# Mutating an antibody against a DUF3006 protein

The target was a DUF3006 domain-containing protein from Bacillaceae, possibly just one domain of it: MNKYTVDRFEGNLVILLKKGDESIQKELSKEYFPDELQEGDIVRKYTKNGNFRYEVLAEETKNRKTTADNLLEKIKRKNNTEEGD

The starting binder was an antibody Fv: VH: EVQLVESGPALVKPTQTLTLTCSFSGFSLSTSGIGVSWIRQPPGKALEWLALIFSYEGKDYITYSSSLKTRLTISKDTSKSQVVLTMTNMDPVDTATYYCARAVHHEFSEQFTFDLWGRGTLVTVSS VL: QPVLTQPPSASGTPGQRVTISCSGSSSNIRGLGVSWYQQVPGTAPKLLIYGSNRRASGVPDRFSGSKSATSASLAISGLQSEDEADYYCAANVNVDSYDLVFGGGTKLTVL

Structure prediction before any mutation:
Amino acid sequence: MNKYTVDRFEGNLVILLKKGDESIQKELSKEYFPDELQEGDIVRKYTKNGNFRYEVLAEETKNRKTTADNLLEKIKRKNNTEEGD
Amino acid sequence: EVQLVESGPALVKPTQTLTLTCSFSGFSLSTSGIGVSWIRQPPGKALEWLALIFSYEGKDYITYSSSLKTRLTISKDTSKSQVVLTMTNMDPVDTATYYCARAVHHEFSEQFTFDLWGRGTLVTVSS
Amino acid sequence: QPVLTQPPSASGTPGQRVTISCSGSSSNIRGLGVSWYQQVPGTAPKLLIYGSNRRASGVPDRFSGSKSATSASLAISGLQSEDEADYYCAANVNVDSYDLVFGGGTKLTVL
């Protein structure tokens, strides 16, 4: 429910897209996040003592990256086969 | 139709506890992202945020100014549409106009803003 | 203690554009969380700008906000005599705690 993908960085802003509804976008200071945050990371919003916080979901981030890499390799193989014809 | 009104004593002696009530109408504190905040302003000086109580996704949250946290308590009574602030150990430097305001959370930026204010109530702390 | 610094005063003549700055540490200005309030003497403050550049309902287009890495600005174009007021910026000090801090205020005089 409260999960977002890091879409891009714009200067000191992190642009998030809500998982399941990318029409919902957030623009937040990098200070909400750890320094090693990267595009494609999956983050979860939660509330602690009246403060909104974000954490990187490392396992879910890794799974999304693996899926994307597999799709990219499939597309590359298809394109190479068609060009060899 | 949306209103907030501050009430409480105009004069408080040093060391006493101040109790202020914000009576509001036209909105609900059970609405997610809606709250009430207290802000004060010493005569001729800047605004100073004190405390915030708000609802978010079915739970209530409270935050206090870190410099005044040990002196402040904020609470709500939803049945009376009221928010109460207490401030202990009053001192003449606490003389100020005290405002309550509706606080609105903005999901886009996680910011709270105060979009509607009461008229304020002057509290003088003097012997 | 967290500080948002504003010039104590600003002035302009009717029809001119005036800019009021708000400076802080990079951490509390870099986000979209800067807001601006107008306070006409003897009255409660009124929200003008939130999210650094978004106008509150009913605020005329001649008020605008912008932000850079360490500062925010309120601009008033087409200055009018009723714009004579005190102006305050506000922002969170730290994303881990919700200390909302106001700037010291800027008294705007319309000459």
């Amino acid at each position: 429910m409260n999960k977002y993908t890091v879409d891009r960085f714009e200067g000191n802003l992190v642009i998030l897209l809500k998982k399941g509804d990318e029409s919902i976008q957030k623009e937040l200071s990098k200070e909400y996040f750890p320094d090693e945050l990267q595009e494609g990371d999956i983050v979860r919003k939660y509330t602690k003592n009246g403060n909104f916080r974000y954490e990187v979901l490392a396992e879910e981030t890794k799974n999304r990256k693996t899926t994307a890499d597999n799709l990219l390799e499939k597309i590359k193989r298809k394109n190479n086969t068609e060009e060899g014809d | 139709e949306v209103q907030l009104v501050e009430s409480g004593p105009a004069l408080v002696k040093p060391t006493q506890t101040l109790t202020l009530t914000c009576s509001f109408s036209g909105f609900s504190l059970s609405t997610s992202g809606i709250g009430v905040s207290w802000i004060r302003q010493p005569p001729g000086k800047a605004l100073e945020w004190l405390a915030l109580i708000f609802s978010y996704e079915g739970k209530d949250y409270i935050t206090y100014s870190s410099s005044l946290k040990t002196r402040l308590t904020i609470s709500k009574d939803t049945s009376k549409s009221q928010v109460v602030l207490t401030m202990t150990n009053m001192d003449p430097v606490d003389t100020a106009t005290y405002y309550c305001a509706r606080a609105v959370h903005h999901e886009f930026s996680e910011q709270f803003t105060f979009d509607l204010w009461g008229r304020g109530t002057l509290v003088t702390v003097s012997s | 203690q967290p500080v948002l610094t504003q010039p104590p005063s600003a002035s302009g003549t009717p029809g001119q554009r005036v800019t009021i700055s708000c400076s802080g540490s990079s951490s509390n200005i870099r986000g979209l969380g800067v807001s601006w309030y107008q306070q006409v003497p003897g009255t409660a403050p009124k929200l003008l700008i939130y999210g650094s550049n978004r106008r509150a309902s009913g605020v005329p287009d001649r008020f605008s906000g912008s932000k850079s890495a360490t500062s925010a600005s309120l601009a008033i174009s087409g200055l009018q005599s009723e714009d004579e007021a005190d102006y305050y910026c506000a922002a969170n000090v730290n994303v881990d705690s919700y200390d909302l801090v106001f700037g010291g205020g800027t008294k705007l005089t319309v000459l």

The site consisted mostly of strands, with a helical stretch at E31 and Y32 and a loop at G50 and N51. Heavy F54, Y56, H105 and F112 gathered around target F52, while heavy E107 and E110 paired with target K26 and K45. The light chain's CDR-L3 reached target E31, Y32 and N51.

Antibody residues are labelled heavy or light and numbered sequentially along each chain. Each mutant was built on, and compared with, the baseline, meaning the best design up to that point. All structures and effects on binding here came from computation, not experiment.

## 1. Light Y98D

Light Y98D, in CDR-L3, was predicted to be strongly deleterious. The tyrosine had made a backbone hydrogen bond to target N51, and the mutant could not be placed reliably on the target. Aspartate has the same backbone, so the lost ring or the added charge was the likelier cause.

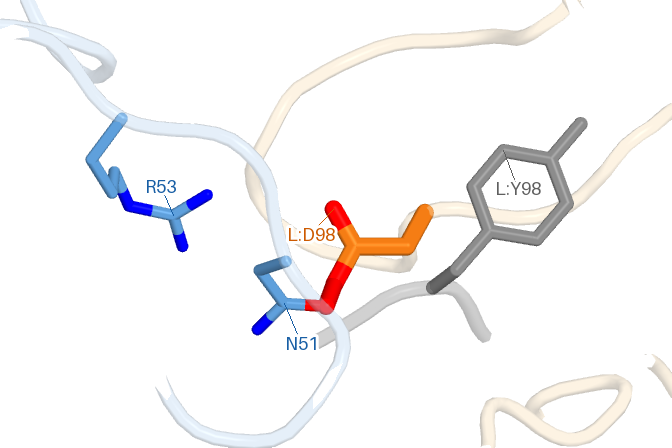
Light Y98D near target N51 and R53, with the old side chain in gray, the new one in orange and target residues in blue. Throughout, dashed lines are the polar contacts of just the one model drawn; the text follows the consensus of the predictions, so the two can differ.

## 2. Heavy E110R

With heavy E110R in CDR-H3, the antibody was expected to be a much weaker binder. The glutamate had formed salt bridges with target K26 and K45, hydrogen-bonded to Y54 and rested against L28, Y32 and F52. No convincing complex emerged with arginine, plausibly because it brought positive charge to the lysines.

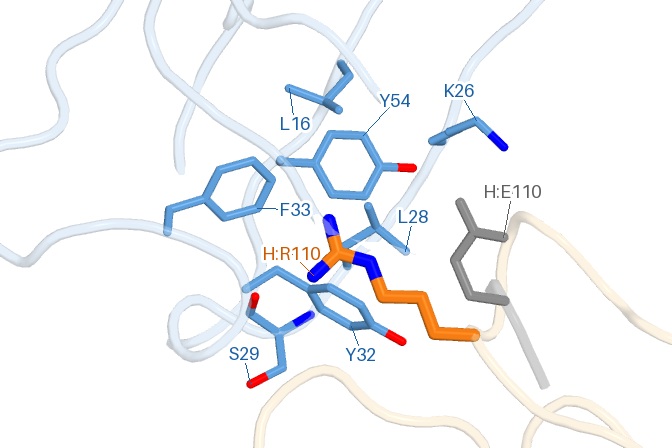
Heavy E110R overlaid on the baseline pose, among target K26, L28, Y32 and Y54.

## 3. Light L32E

The CDR-L1 mutation light L32E was predicted to be deleterious. The leucine had made no consistent contact with the target, and the mutant's placement was uncertain, so the contacts did not explain the result.

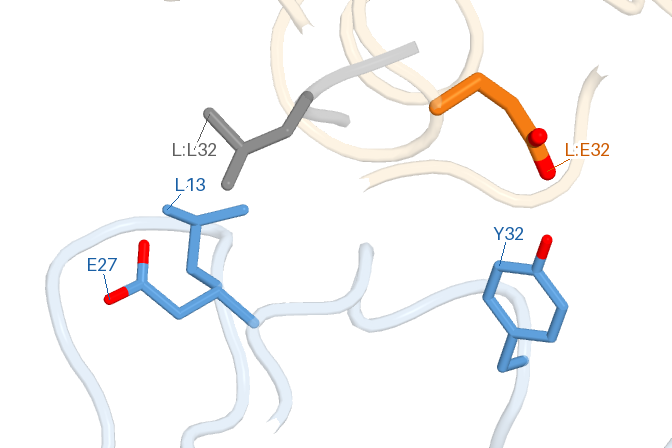
Light L32E superimposed on the baseline pose, with target L13, E27 and Y32.

## 4. Heavy Y56K

Heavy Y56K, in CDR-H2, was expected to give a far weaker binder. The tyrosine had hydrogen-bonded to target K45 and lain against both K45 and F52. The mutant had no dependable binding mode, perhaps because lysine removed the ring and set a like charge beside target K45.

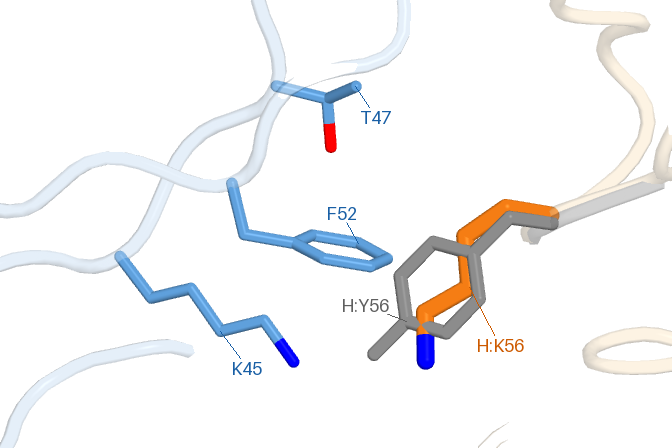
Heavy Y56K laid onto the baseline pose, beside target K45, T47 and F52.

## 5. Light S26G and S27R

Together, light S26G and S27R in CDR-L1 were predicted to be beneficial, and this mutant became the baseline. Light position 26 had no lasting target contact before or after. Light S27 had only grazed target E31, whereas the longer, positive arginine formed a salt bridge with it. Light K67 also paired with target E27. The new charge pairing was a plausible explanation, although this mutant alone could not separate the two mutations.

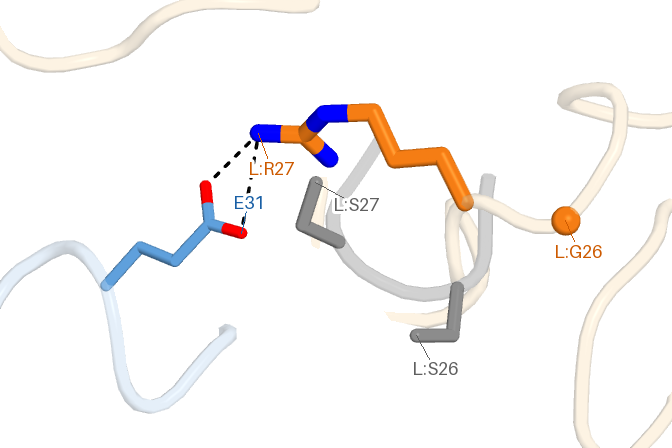
Light S26G and S27R with target E31, the old binder overlaid on the new pose.

## 6. Light N92D

A much weaker binder was expected from light N92D, in CDR-L3. Asparagine and aspartate both just brushed target Y32. Elsewhere, light K67 lost its salt bridge to target E27, and heavy E110 gained contact with target F52. These shifts hardly explained so large an effect, though negative charge may have been unwelcome near the helix bearing target E31.

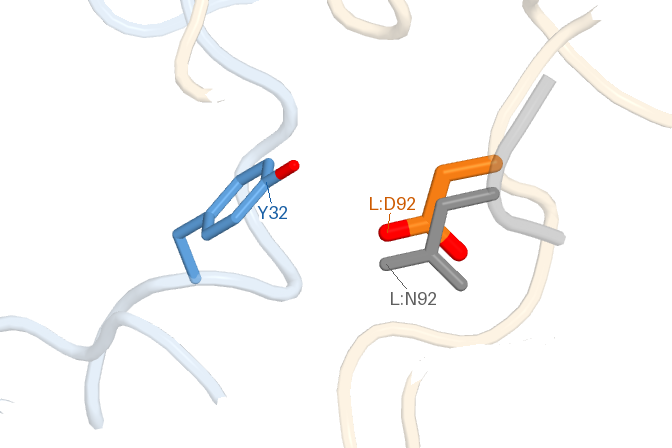
Light N92D beside target Y32.

## 7. Light R27S

The CDR-L1 reversion light R27S was predicted to be deleterious. The salt bridge to target E31 disappeared, and serine made no stable contact in its place. Because light G26 remained, this mutant isolated the arginine and suggested that it was contributing in this baseline.

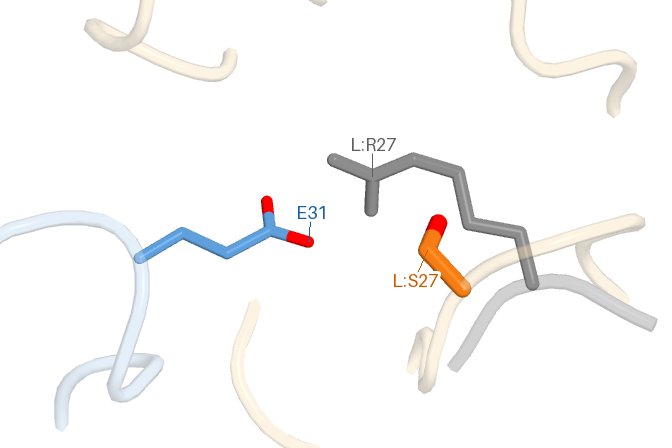
Light R27S next to target E31.

## 8. Heavy Y56R and light D96Y

Combining heavy Y56R in CDR-H2 with light D96Y in CDR-L3 was predicted to be highly deleterious. Heavy Y56 had engaged target K45 and F52, and light D96 had made a backbone hydrogen bond to target N51. The mutant gave no trustworthy pose. Repulsion between arginine and target K45 was plausible, but either mutation could have been responsible.

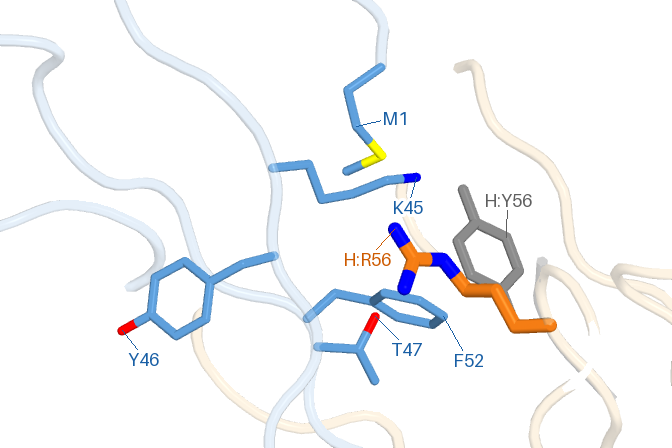
Heavy Y56R overlaid on the baseline pose, near target K45, T47 and F52.

## 9. Heavy E110V and light R30L

The mutant carrying heavy E110V in CDR-H3 and light R30L in CDR-L1 was expected to be a far weaker binder. Heavy E110 had bonded to target K26, K45 and Y54, while light R30 had leaned on target L13. The new complex was too uncertain to interpret. Valine cannot make glutamate's polar bonds, though its share of the loss was not isolated.

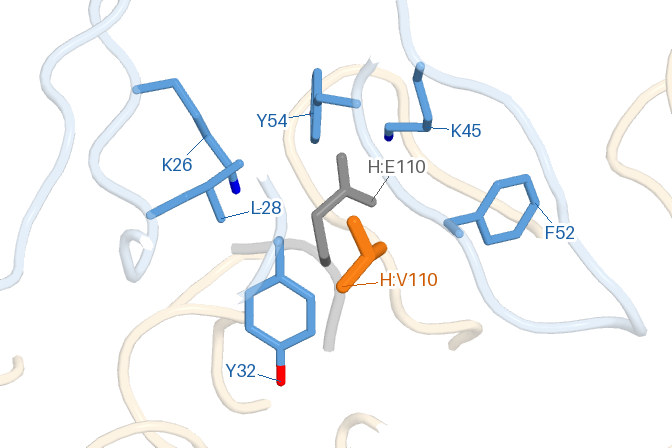
Heavy E110V among target K26, L28, Y32, K45, F52 and Y54.

## 10. Heavy H105M

In CDR-H3, heavy H105M was predicted to be severely deleterious. The histidine had sat against target F52, and with methionine the antibody found no reliable position. A flat ring may have suited that aromatic surface better than a flexible chain did.

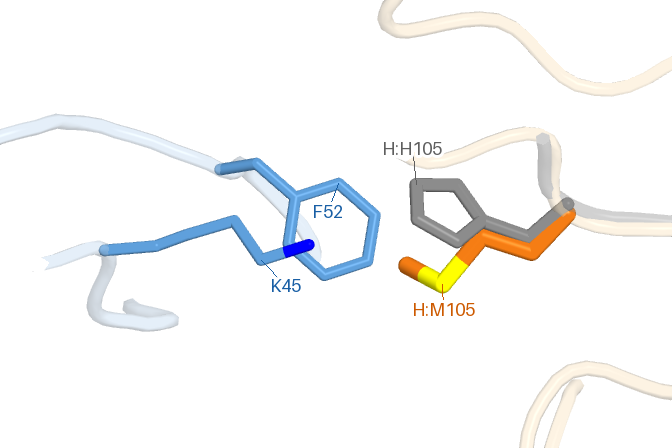
Heavy H105M superimposed on the baseline pose, with target K45 and F52.

## 11. Heavy F112T and light D96F

Heavy F112T in CDR-H3 plus light D96F in CDR-L3 was expected to yield a much weaker binder. The small threonine lost the contact heavy F112 had made with target F52. Light position 96 traded its backbone hydrogen bond to target N51 for packing against R53. Heavy E110 also stopped packing against target K45 and Y54, and light G31 lost a backbone hydrogen bond with target S29. The disruption could not be assigned to either mutation alone.

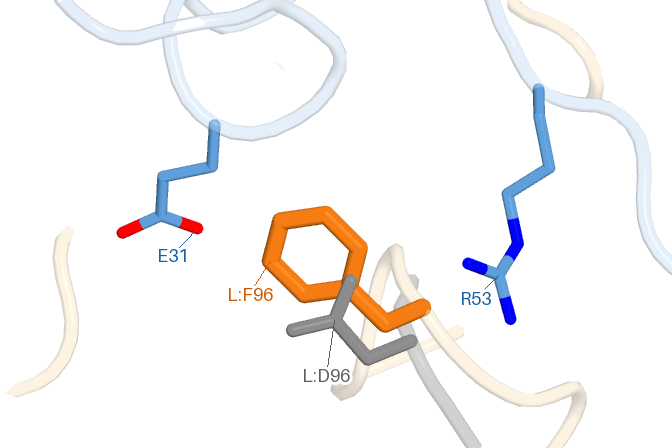
Light D96F with target E31 and R53.

## 12. Heavy S109N

Heavy S109N, in CDR-H3, was expected to make a stronger binder and was carried forward. Serine had skimmed target L28 and Y32, and asparagine added only a glancing contact with E27. Its neighbours, however, recovered interactions seen in the starting design: heavy F108 hydrogen-bonded backbone to backbone with target E27, and heavy E110 lay against target F52. Asparagine may therefore have acted indirectly, by settling the loop.

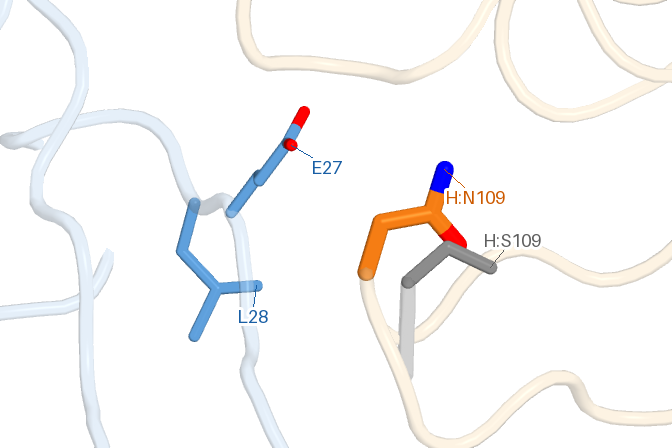
Heavy S109N beside target E27 and L28.

## 13. Light R27S

On the baseline containing heavy N109, light R27S was predicted to be roughly neutral, and the arginine stayed. The salt bridge from CDR-L1 to target E31 vanished again. So did one between light D96 and target R53, along with packing of heavy E110 on target L28 and light R30 on target L13. A new salt bridge from light R54 to target E27 may have compensated. The arginine's value seemed to depend on the rest of the interface.

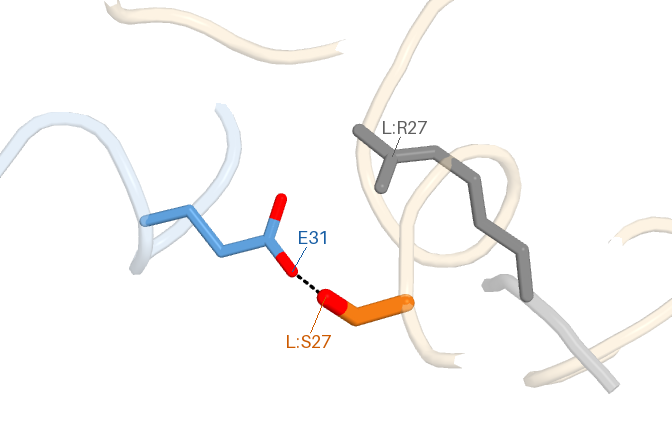
Light R27S and target E31.

## 14. Heavy Y56V

The prediction for heavy Y56V, in CDR-H2, was strongly deleterious. Valine still touched target F52 but lost the tyrosine's hydrogen bond and packing with K45, and framework residue heavy T63 came away from target G50. A short hydrophobic side chain apparently did only part of the tyrosine's job.

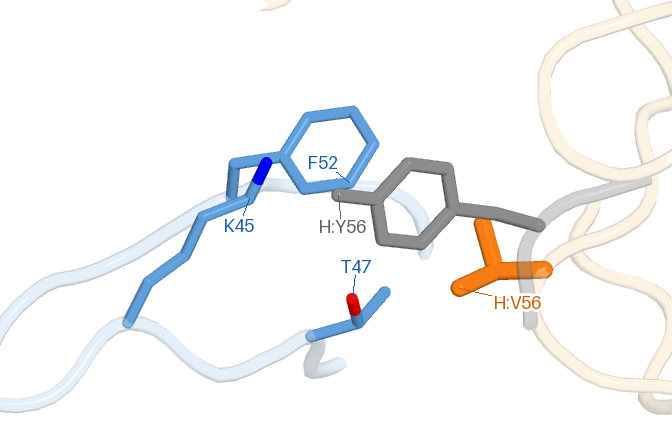
Heavy Y56V near target K45, T47 and F52.

## 15. Light N92R

Light N92R, in CDR-L3, was predicted to be beneficial and entered the baseline. Where asparagine had scarcely reached target Y32, arginine hydrogen-bonded to it. Light L32 and Y98 gained packing against target S29 and G50, respectively, and light R54 paired with target E27, although heavy E110 left target L28 and light R30 left target L13. Set against the aspartate mutant, this suggested that reach and positive charge suited the position.

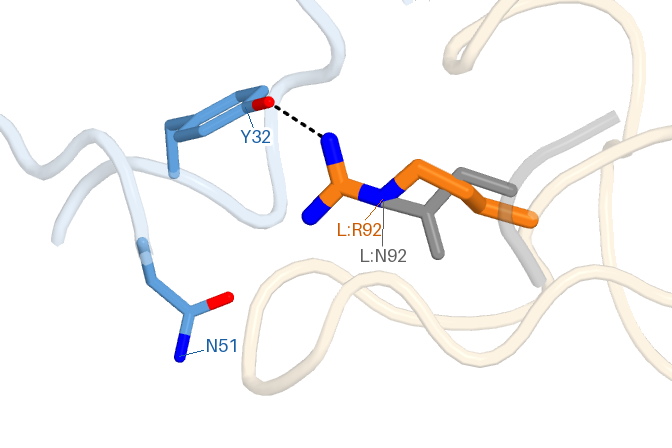
Light N92R with target Y32 and N51.

## 16. Heavy Y56M

With heavy Y56M in CDR-H2, the design was expected to be a weaker binder. Methionine kept the contact with target F52 but not those with K45. Light R92 and V95 gained hydrogen bonds to target N51, while light Y98 lost its own, along with its packing on target F52, and light G31 lost its backbone bond to target S29. As with valine, hydrophobic contact alone seemed unable to replace a ring bearing a hydroxyl.

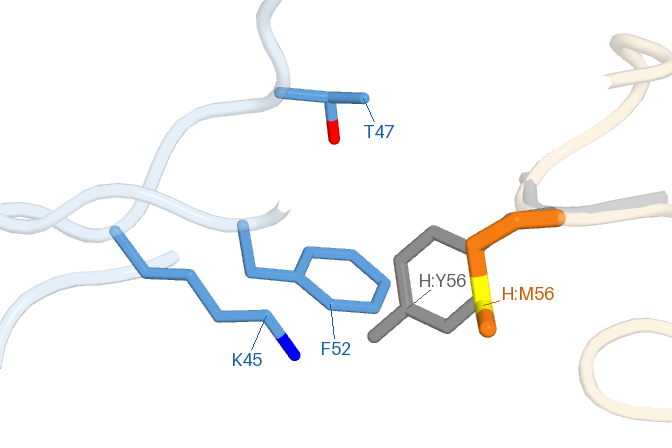
Heavy Y56M beside target K45, T47 and F52.

## 17. Heavy E110W

The CDR-H3 mutation heavy E110W was predicted to be highly deleterious. Glutamate had bridged target K26 and K45, hydrogen-bonded to Y54 and nestled against F52, whereas the mutant could not be positioned with confidence. Tryptophan's bulk may have hurt, but what every replacement here shared was the loss of the carboxylate.

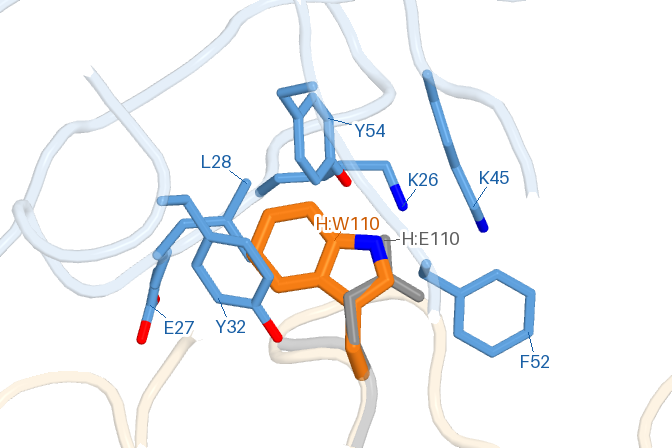
Heavy E110W overlaid on the baseline pose, among target K26, K45, F52 and Y54.

## The final design

The best design was mutant 15, which combined heavy S109N with light S26G, S27R and N92R. It was expected to be a much stronger binder than the starting antibody, and its interface was modelled with confidence.

Its sequence was: VH: EVQLVESGPALVKPTQTLTLTCSFSGFSLSTSGIGVSWIRQPPGKALEWLALIFSYEGKDYITYSSSLKTRLTISKDTSKSQVVLTMTNMDPVDTATYYCARAVHHEFNEQFTFDLWGRGTLVTVSS VL: QPVLTQPPSASGTPGQRVTISCSGSGRNIRGLGVSWYQQVPGTAPKLLIYGSNRRASGVPDRFSGSKSATSASLAISGLQSEDEADYYCAARVNVDSYDLVFGGGTKLTVL

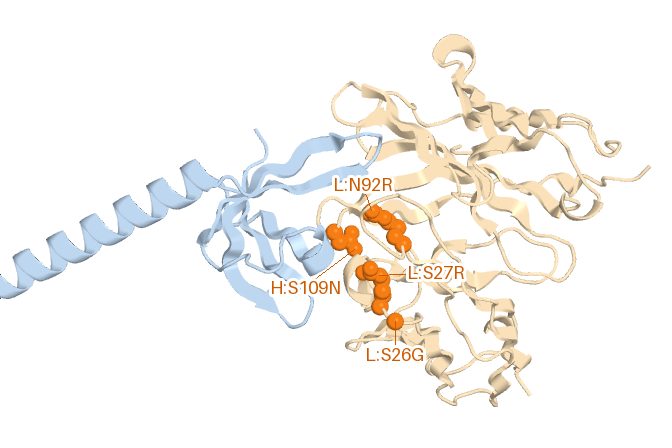
The whole final complex, with the target in pale blue, the binder in pale orange and side chains that differ from the start as orange spheres.

## What this target wants from a binder

The predictions favored acidic side chains facing target K26 and K45, supplied by heavy E110 and the unmutated E107, and rings around target F52. Heavy position 56 did best as tyrosine, which engaged both target K45 and F52, and histidine beat methionine at heavy 105. Heavy F54 and F112 completed that cluster, though neither was changed on its own.

Toward target E31 and Y32, the predictions favored arginine at light 92 and, less consistently, at light 27. They also preferred asparagine to serine at heavy 109, possibly as support for CDR-H3, and tyrosine to aspartate at light 98, beside target N51.

The changes predicted to weaken binding, and so the ones to avoid, were removing the acid at heavy 110, replacing heavy Y56 with positive or aliphatic side chains, and adding negative charge at light 32, 92 or 98.